# Side-chain replacements in a minibinder against a viral globin-domain protein

Target sequence: MASKRTLTSAFFDQFAAFATELCEMYPSDADFSLFSNTLSLIKMTNPAMVVSYVVDNVLQFEDKIMKSDESFFLDYDFREYTSHVDMNIFQKLKQYIEKMSPASKQNVWKYIQNIVRLAKAIHSA

Starting binder sequence: NPLGSADDIAFLFLLFAMHLFKAYRKIEKKIEENGSITKEEIEEIVQEELDIVKEYWDAFARSQ

In silico complex, binder last:
């Protein structure tokens, strides 16, 4: 089967493809091009930081991620649960999701599923 | 539906992605200020943002 190194490279390739899709959806937003740059830097520095984050925090929801529809609704104000919320990022993302087409939501969801599958495979390797 | 649905997972993942670009901006600023950056400084900045986003995932987990 694929090695941990090969799977980690594929993980970052899927994440980079995801960042490219976001850039294409929001071409005037330089933040999404920063996401691609960030992934390259982390891959060169310590790729386990992002892989382990997905394993430790996201993988517990694997069943929901693989079986869920492509909806992106969020009605909740996270400020009440955390003291470190960056509300500028939060509100910007909320606006984007509200305006995102069904086709774009489906594409984003597919990338999320692939990234989670790869994280699980890396964890099991 | 506040934090009890699979729909919120996609939002949290996008939020995670956007906090990573915030880390990159902090890294760029440190390079501008100091002329360079170490591996340890990159890891520290990235981990700081990941710790912030972890609080969102913890809140989501509690709502399940």
């Amino acid at each position: 089967m694929a090695s941990k190194r090969t799977l980690t490279s594929a993980f970052f390739d899927q994440f980079a493809a995801f960042a490219t899709e976001l850039c294409e959806m929001y071409p005037s937003d330089a933040d999404f091009s920063l996401f691609s740059n960030t992934l390259s830097l982390i891959k060169m520095t310590n790729p386990a930081m992002v892989v382990s984050y997905v394993v430790d925090n996201v993988l517990q929801f694997e069943d929901k991620i693989m079986k869920s529809d492509e909806s992106f609704f969020l009605d909740y104000d996270f400020r009440e649960y955390t003291s470190h919320v960056d509300m500028n990022i939060f509100q910007k993302l909320k606006q984007y999701i509200e305006k995102m087409s069904p086709a774009s939501k489906q594409n984003v969801w597919k990338y999320i599923q692939n990234i989670v599958r790869l994280a699980k495979a890396i964890h099991s390797a | 539906n506040p934090l009890g649905s699979a729909d919120d997972i996609a939002f949290l993942f996008l939020l995670f992605a956007m906090h990573l670009f915030k880390a990159y901006r902090k890294i760029e600023k440190k390079i501008e200020e100091n002329g360079s950056i170490t591996k340890e400084e990159i890891e520290e900045i990235v981990q700081e943002e990941l710790d912030i986003v972890k609080e969102y995932w913890d809140a989501f987990a509690r709502s399940q």

The target is a globin family profile domain-containing protein from a viral metagenome. Its site combines nonpolar and aromatic helix residues (F15, F35, Y53, L93, I97, W109), a long loop carrying F72, Y76 and F78, and charged residues such as D31, K64 and K105. The 64-residue binder meets it with two helices.

All structures and binding outcomes here are computed, and none comes from an experiment. Each candidate is made from the incumbent, the best design so far, and compared with it.

## 1. R25->N

R25->N leaves predicted affinity about the same. The arginine, on binder helix 1, forms a salt bridge with target D31 and rests against target L34, while asparagine only grazes L34. The ion pair seems to add little, as is common where water competes for the charges. The starting design stays.

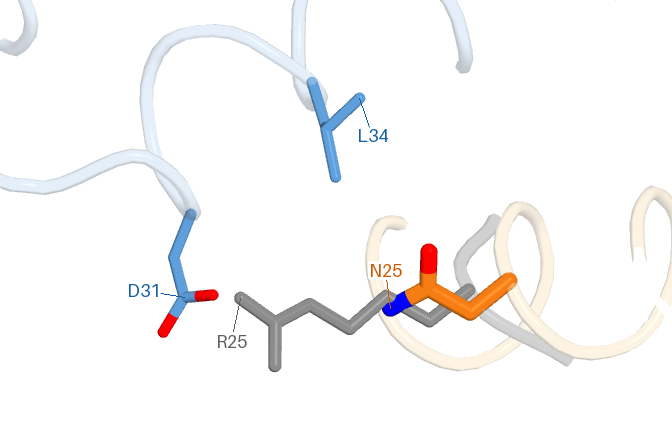
R25->N near target D31 and L34, with the old side chain gray, the new one orange and target residues blue. In every panel, a dashed line is a polar contact in that particular model; only those that persist from model to model count as bonds in the text.

## 2. F13->D

Computed binding holds level with F13->D. The helix 1 phenylalanine touches target F15, F18, V58, I112 and I115, of which aspartate keeps F18 and I112. A charge in such nonpolar surroundings is normally costly, and the contacts do not explain the tolerance. The replacement is not kept.

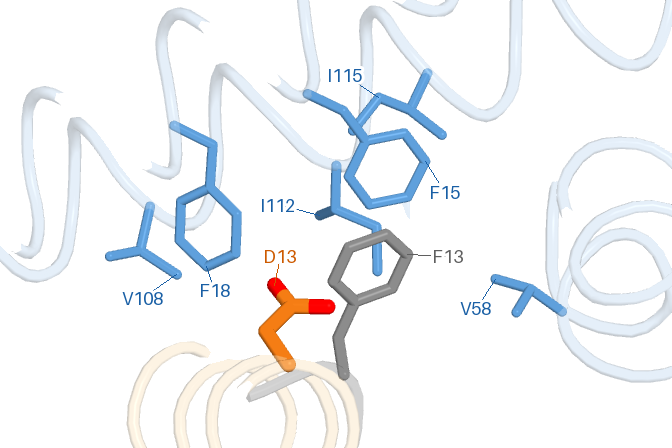
F13->D among target F15, F18, V58, I112 and I115.

## 3. L50->D

L50->D brings a large predicted loss. Leucine on helix 2 lies against target M49 and Y53. The aspartate candidate cannot be placed reliably on the target, so its contacts are unknown. Plausibly, a carboxylate sheds water here without finding a partner to compensate. The binder keeps L50.

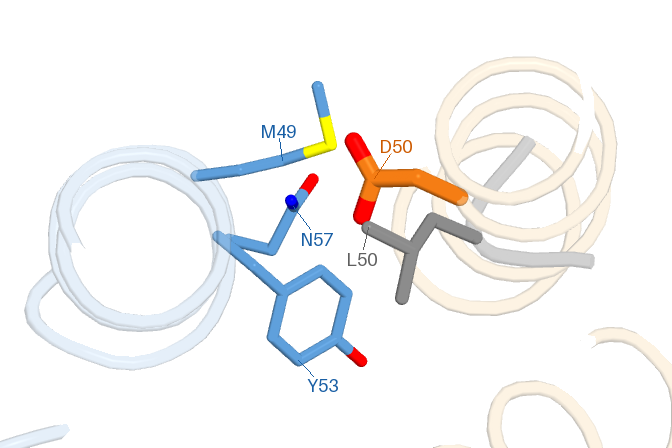
L50->D beside target M49, Y53 and N57.

## 4. W57->V

With W57->V, computed binding goes down sharply. The helix 2 tryptophan hydrogen-bonds to target Y53 and spreads across Y53, N57, V58 and F61. Valine reaches only target N57 and F61, which suggests that being hydrophobic is not enough and the side chain must also span the patch. Tryptophan stays.

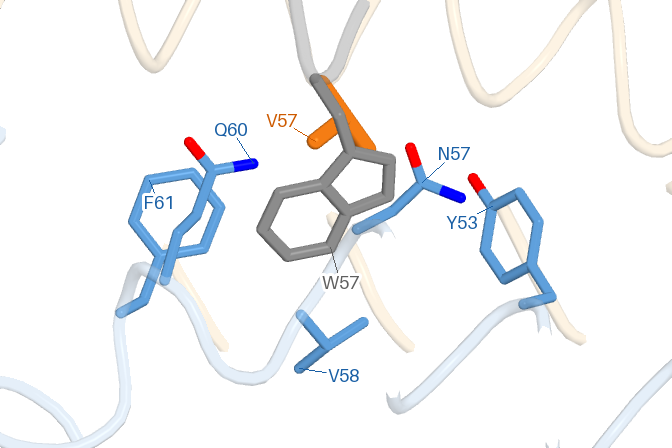
W57->V with target Y53, N57, V58 and F61.

## 5. I9->N

Predicted affinity is much lower for I9->N. Early in helix 1, isoleucine nestles among target F61, K64, I65 and W109, whereas asparagine retains just I65. The side chains are similar in size, so the likely problem is a polar amide in a largely greasy pocket. The candidate is dropped.

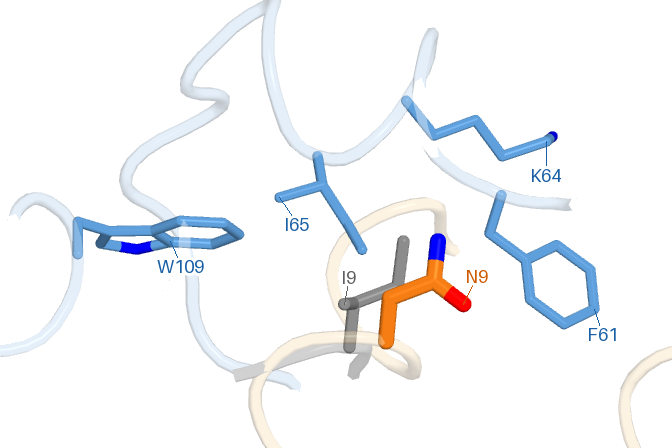
I9->N among target F61, K64, I65 and W109.

## 6. A6->K + A10->L

A6->K + A10->L is predicted to boost binding. Both sit on helix 1. Where A6 only brushes target W109, lysine lies along target E70 and W109 and hydrogen-bonds to the backbone of target K67. At position 10, alanine touches target F72 and W109, and leucine trades F72 for target I97, M100 and K105. Nearby, binder D7 gains a salt bridge to target K105.

The longer side chains appear to fill space the alanines leave open, though neither can be credited alone. Both carry forward in the new incumbent.

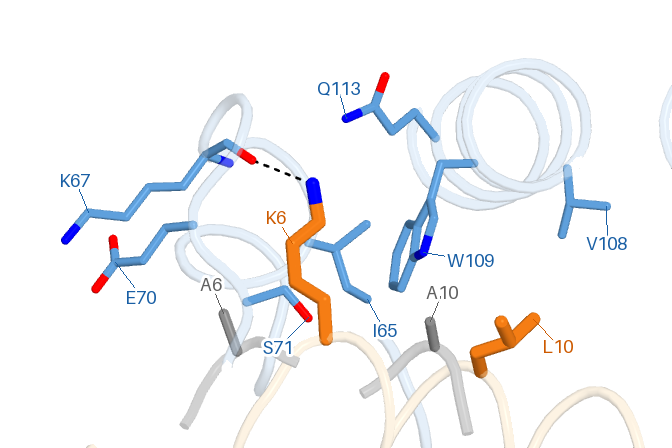
A6->K + A10->L near target I65, K67, E70, V108 and W109.

## 7. L10->Y + E43->Y

Computed binding goes down with L10->Y + E43->Y. Tyrosine at 10 gives up target M100 but adds target V108, I112 and a hydrogen bond to the K105 backbone, while binder K6 loses its bond to target K67. On helix 2, tyrosine at 43 still touches target N46 and M49 but lacks glutamate's hydrogen bond to N46. Crowding at 10 or the missing bond at 43 could be responsible. Neither replacement is kept.

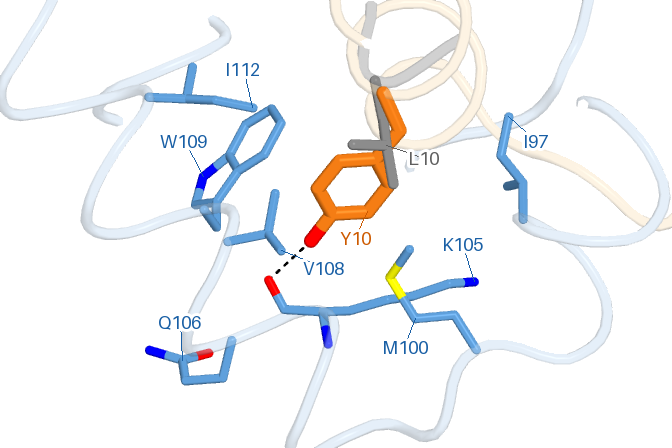
L10->Y with target I97, M100, K105, V108, W109 and I112.

## 8. F11->L + W57->F

F11->L + W57->F is predicted to diminish binding. Leucine at 11, on helix 1, preserves contact with target F90, L93 and I97 and adds F78. Phenylalanine at 57 keeps tryptophan's neighbours but has no ring NH to bond with target Y53. Smaller side chains may fill the same sites less snugly, but their effects cannot be separated here. The incumbent stands.

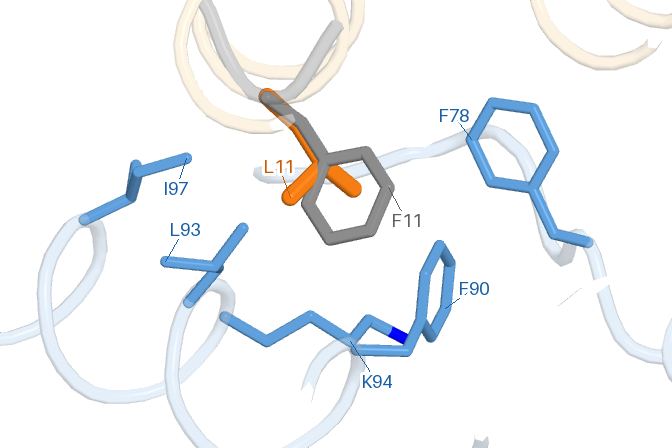
F11->L among target F78, F90, L93, K94 and I97.

## 9. G4->S

G4->S makes no clear difference to computed binding. In the binder's opening loop, glycine forms a backbone hydrogen bond to target K64. Serine loses it and only skims target K64, E70 and D75, so the bond looks dispensable. Glycine remains.

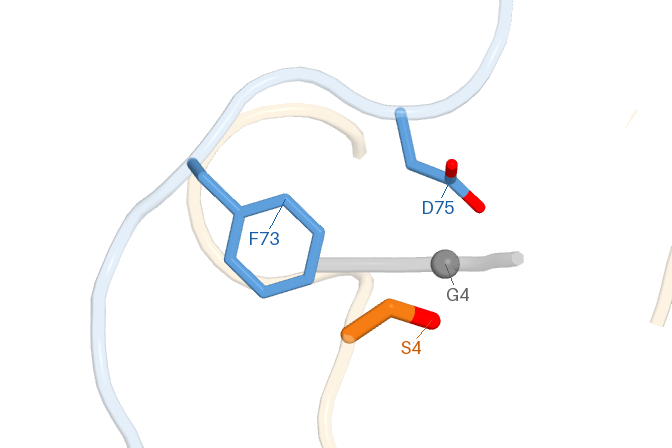
G4->S near target F73 and D75, with the old binder laid onto the new pose.

## 10. F11->A

Predicted affinity is lower with F11->A. The ring contacts target F90, L93 and I97, while the methyl group reaches only F90. This replacement comes alone, so it gives more direct evidence that position 11 benefits from nonpolar bulk. Phenylalanine is retained.

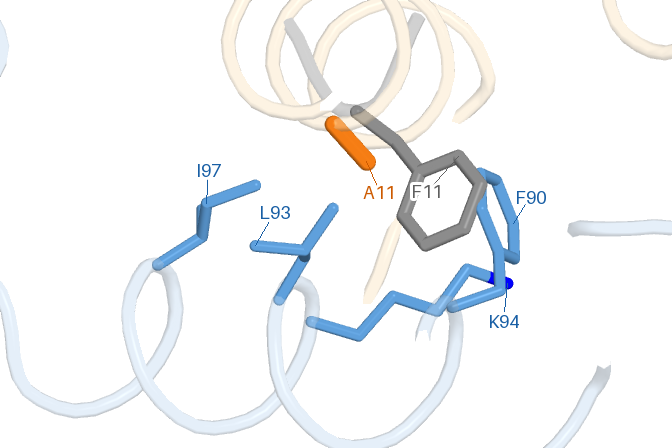
F11->A facing target F90, L93, K94 and I97.

## 11. D7->F + W57->T

The pair D7->F + W57->T gives a predicted loss. On helix 1, phenylalanine forfeits aspartate's salt bridge to target K105, instead touching target F78 and making a backbone-to-backbone hydrogen bond with target L74. Threonine at 57 still hydrogen-bonds to target Y53 but no longer packs against Y53 or V58. That fits a need for a broad ring at 57, although position 7 may share the blame. Both are discarded.

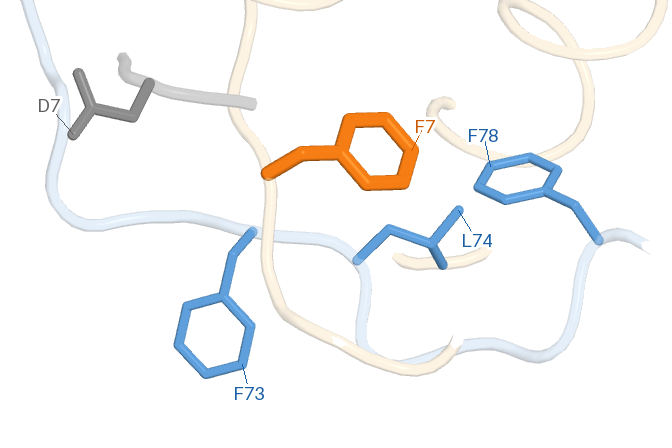
D7->F near target F73, L74 and F78, with the old binder laid onto the new pose.

## 12. F16->Y

For F16->Y, computed binding goes down. Either ring on helix 1 sits against target F15 and Y53, and tyrosine adds a hydrogen bond to the backbone of target V50. The contacts alone do not explain the loss, but burying a hydroxyl may cost more than its bond repays. The binder keeps F16.

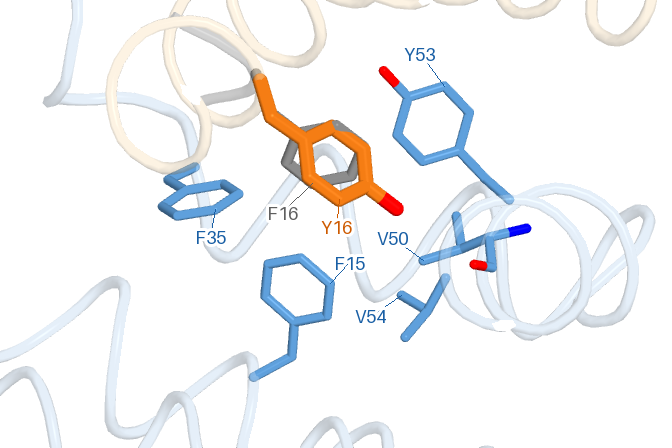
F16->Y with target F15, F35, V50 and Y53.

## 13. M18->N

M18->N yields a predicted gain. Midway along helix 1, methionine contacts target D31, F32, I89, K92 and L93, while asparagine makes only glancing contact with D31 and I89. Elsewhere, binder F11 picks up target K94, binder F13 regains target F15, and binder H19 meets target V85. A shorter polar residue may suit the nearby charges or let the helix settle, though the cause is uncertain. This candidate becomes the incumbent.

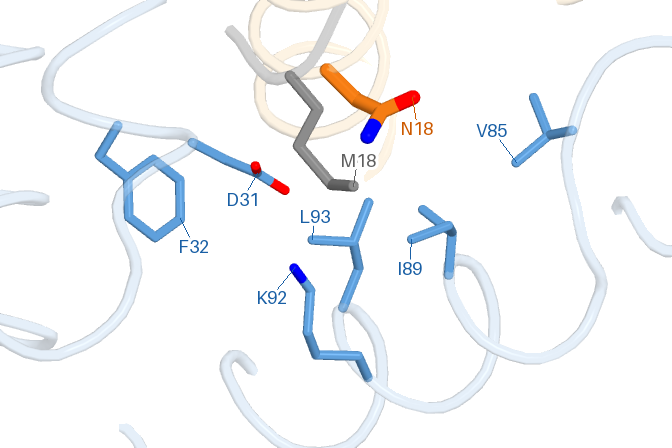
M18->N among target D31, F32, I89, K92 and L93.

## 14. I27->V

Predicted affinity is essentially unchanged by I27->V. Both side chains, late in helix 1, touch target L41, so isoleucine's extra carbon seems unimportant. The incumbent keeps I27.

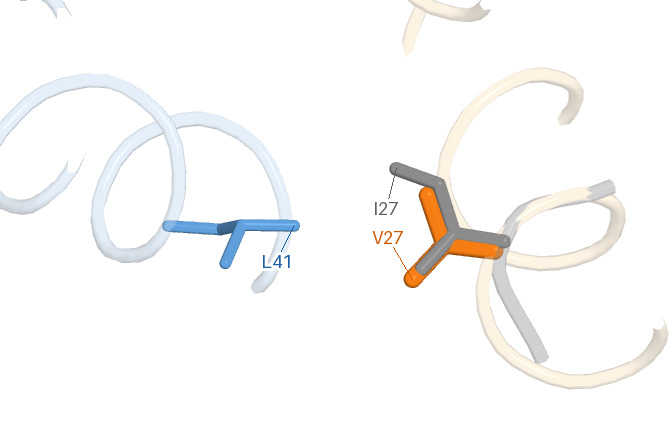
I27->V beside target L41.

## 15. D8->L + I52->T

D8->L + I52->T ties with the incumbent in computed binding. On helix 1, aspartate hydrogen-bonds to the backbone of target D75 and Y76 but sits near D75's like charge. Leucine instead leans on target L74, Y76 and F78. On helix 2, threonine loses isoleucine's contact with target H84. The effects may be small or may cancel, and neither replacement carries forward.

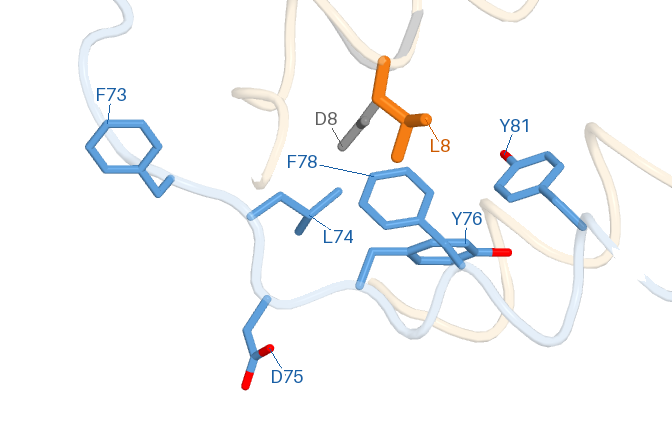
D8->L along target L74, D75, Y76 and F78.

## 16. F21->A

Computed binding goes up with F21->A. Alanine on helix 1 touches target D31 and L34, just as the ring does. Binder N18 now hydrogen-bonds to target D31 and binder A17 reaches target F32, though binder L20 and Y24 lose some packing. Removing bulk plausibly lets this stretch fit better beside target D31. The replacement joins the incumbent.

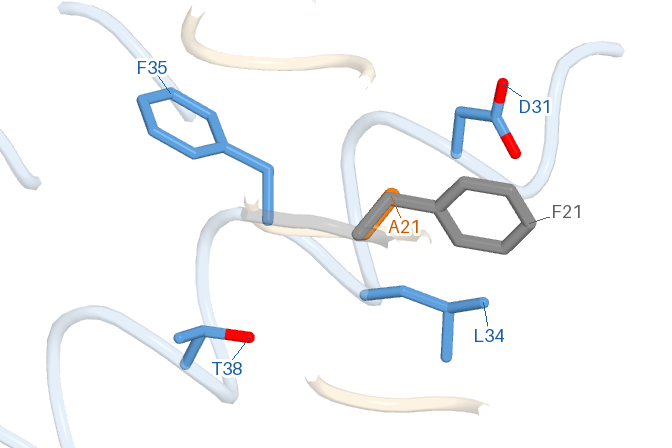
F21->A with target D31, L34, F35 and T38.

## 17. D7->N + L20->M

Neither a gain nor a loss is predicted for D7->N + L20->M. Asparagine turns the salt bridge with target K105 into a hydrogen bond, and bonds to the target backbone at D75 and D77 in place of F73. Further along helix 1, methionine reproduces leucine's contacts with target F35 and T38. Both look like adequate substitutes, but the incumbent stays.

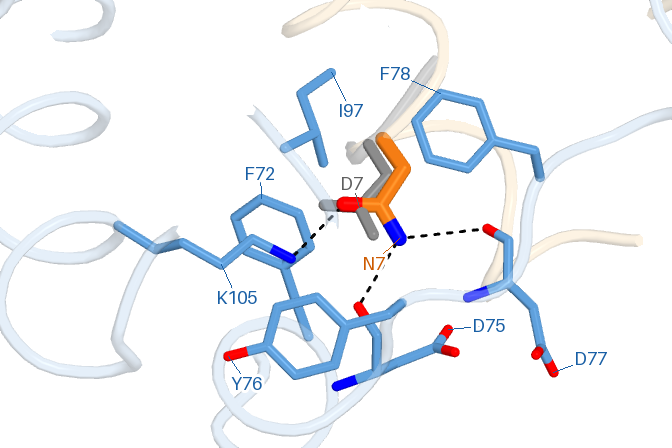
D7->N near target F72, D75, D77, F78 and K105.

## 18. Y24->Q + Y56->F

Y24->Q + Y56->F leaves computed binding about where it is. Glutamine on helix 1 keeps target L34 and N37 and adds a hydrogen bond to target T38. Phenylalanine on helix 2 keeps target F78, Y81, V85 and F90 but loses the bond to the Y81 backbone. The preserved packing may explain the tie, and neither replacement is adopted.

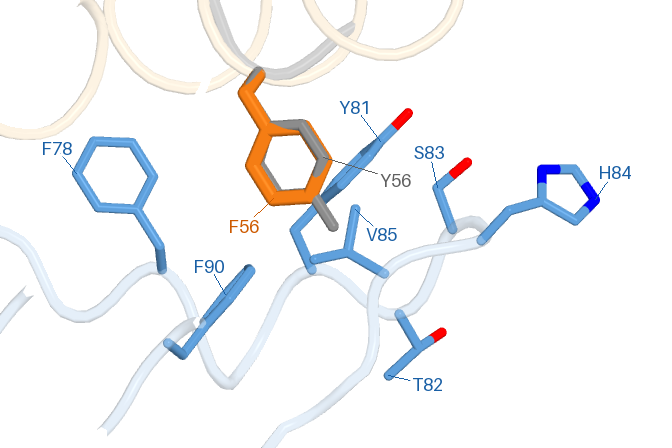
Y56->F among target F78, Y81, V85 and F90.

## The final design

The best design overall is candidate 16, which carries A6->K + A10->L + M18->N + F21->A. Its predicted affinity is far higher than the starting binder's, and its interface is modelled with confidence.

Final binder sequence: NPLGSKDDILFLFLLFANHLAKAYRKIEKKIEENGSITKEEIEEIVQEELDIVKEYWDAFARSQ

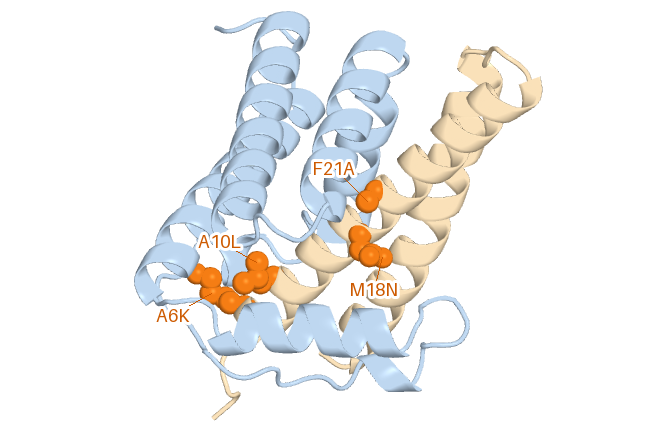
The final complex, with the target pale blue, the binder pale orange and side chains that differ from the start as orange spheres.

## What this target wants from a binder

The predictions favor nonpolar anchors on both binder helices. Helix 1 does best with an aliphatic I9 against target F61, I65 and W109, a bulky F11 against target F90, L93 and I97, and a hydroxyl-free F16 against target F15 and Y53. On helix 2, they favor leucine at 50 and tryptophan's broad ring at 57, both against target Y53.

Around those anchors, the preferred size varies. Binder K6 and L10, favored as a pair, supply reach near target W109, whereas the stretch facing target D31 does better with a short polar N18 and a small A21. Binder positions 4, 13, 25 and 27 tolerate the single replacements tried.

The changes to avoid, by these predictions, are polar groups at binder positions 9, 16 and 50 and small side chains at 11 and 57. An added hydrogen bond or a wider set of contacts does not by itself mean higher predicted affinity.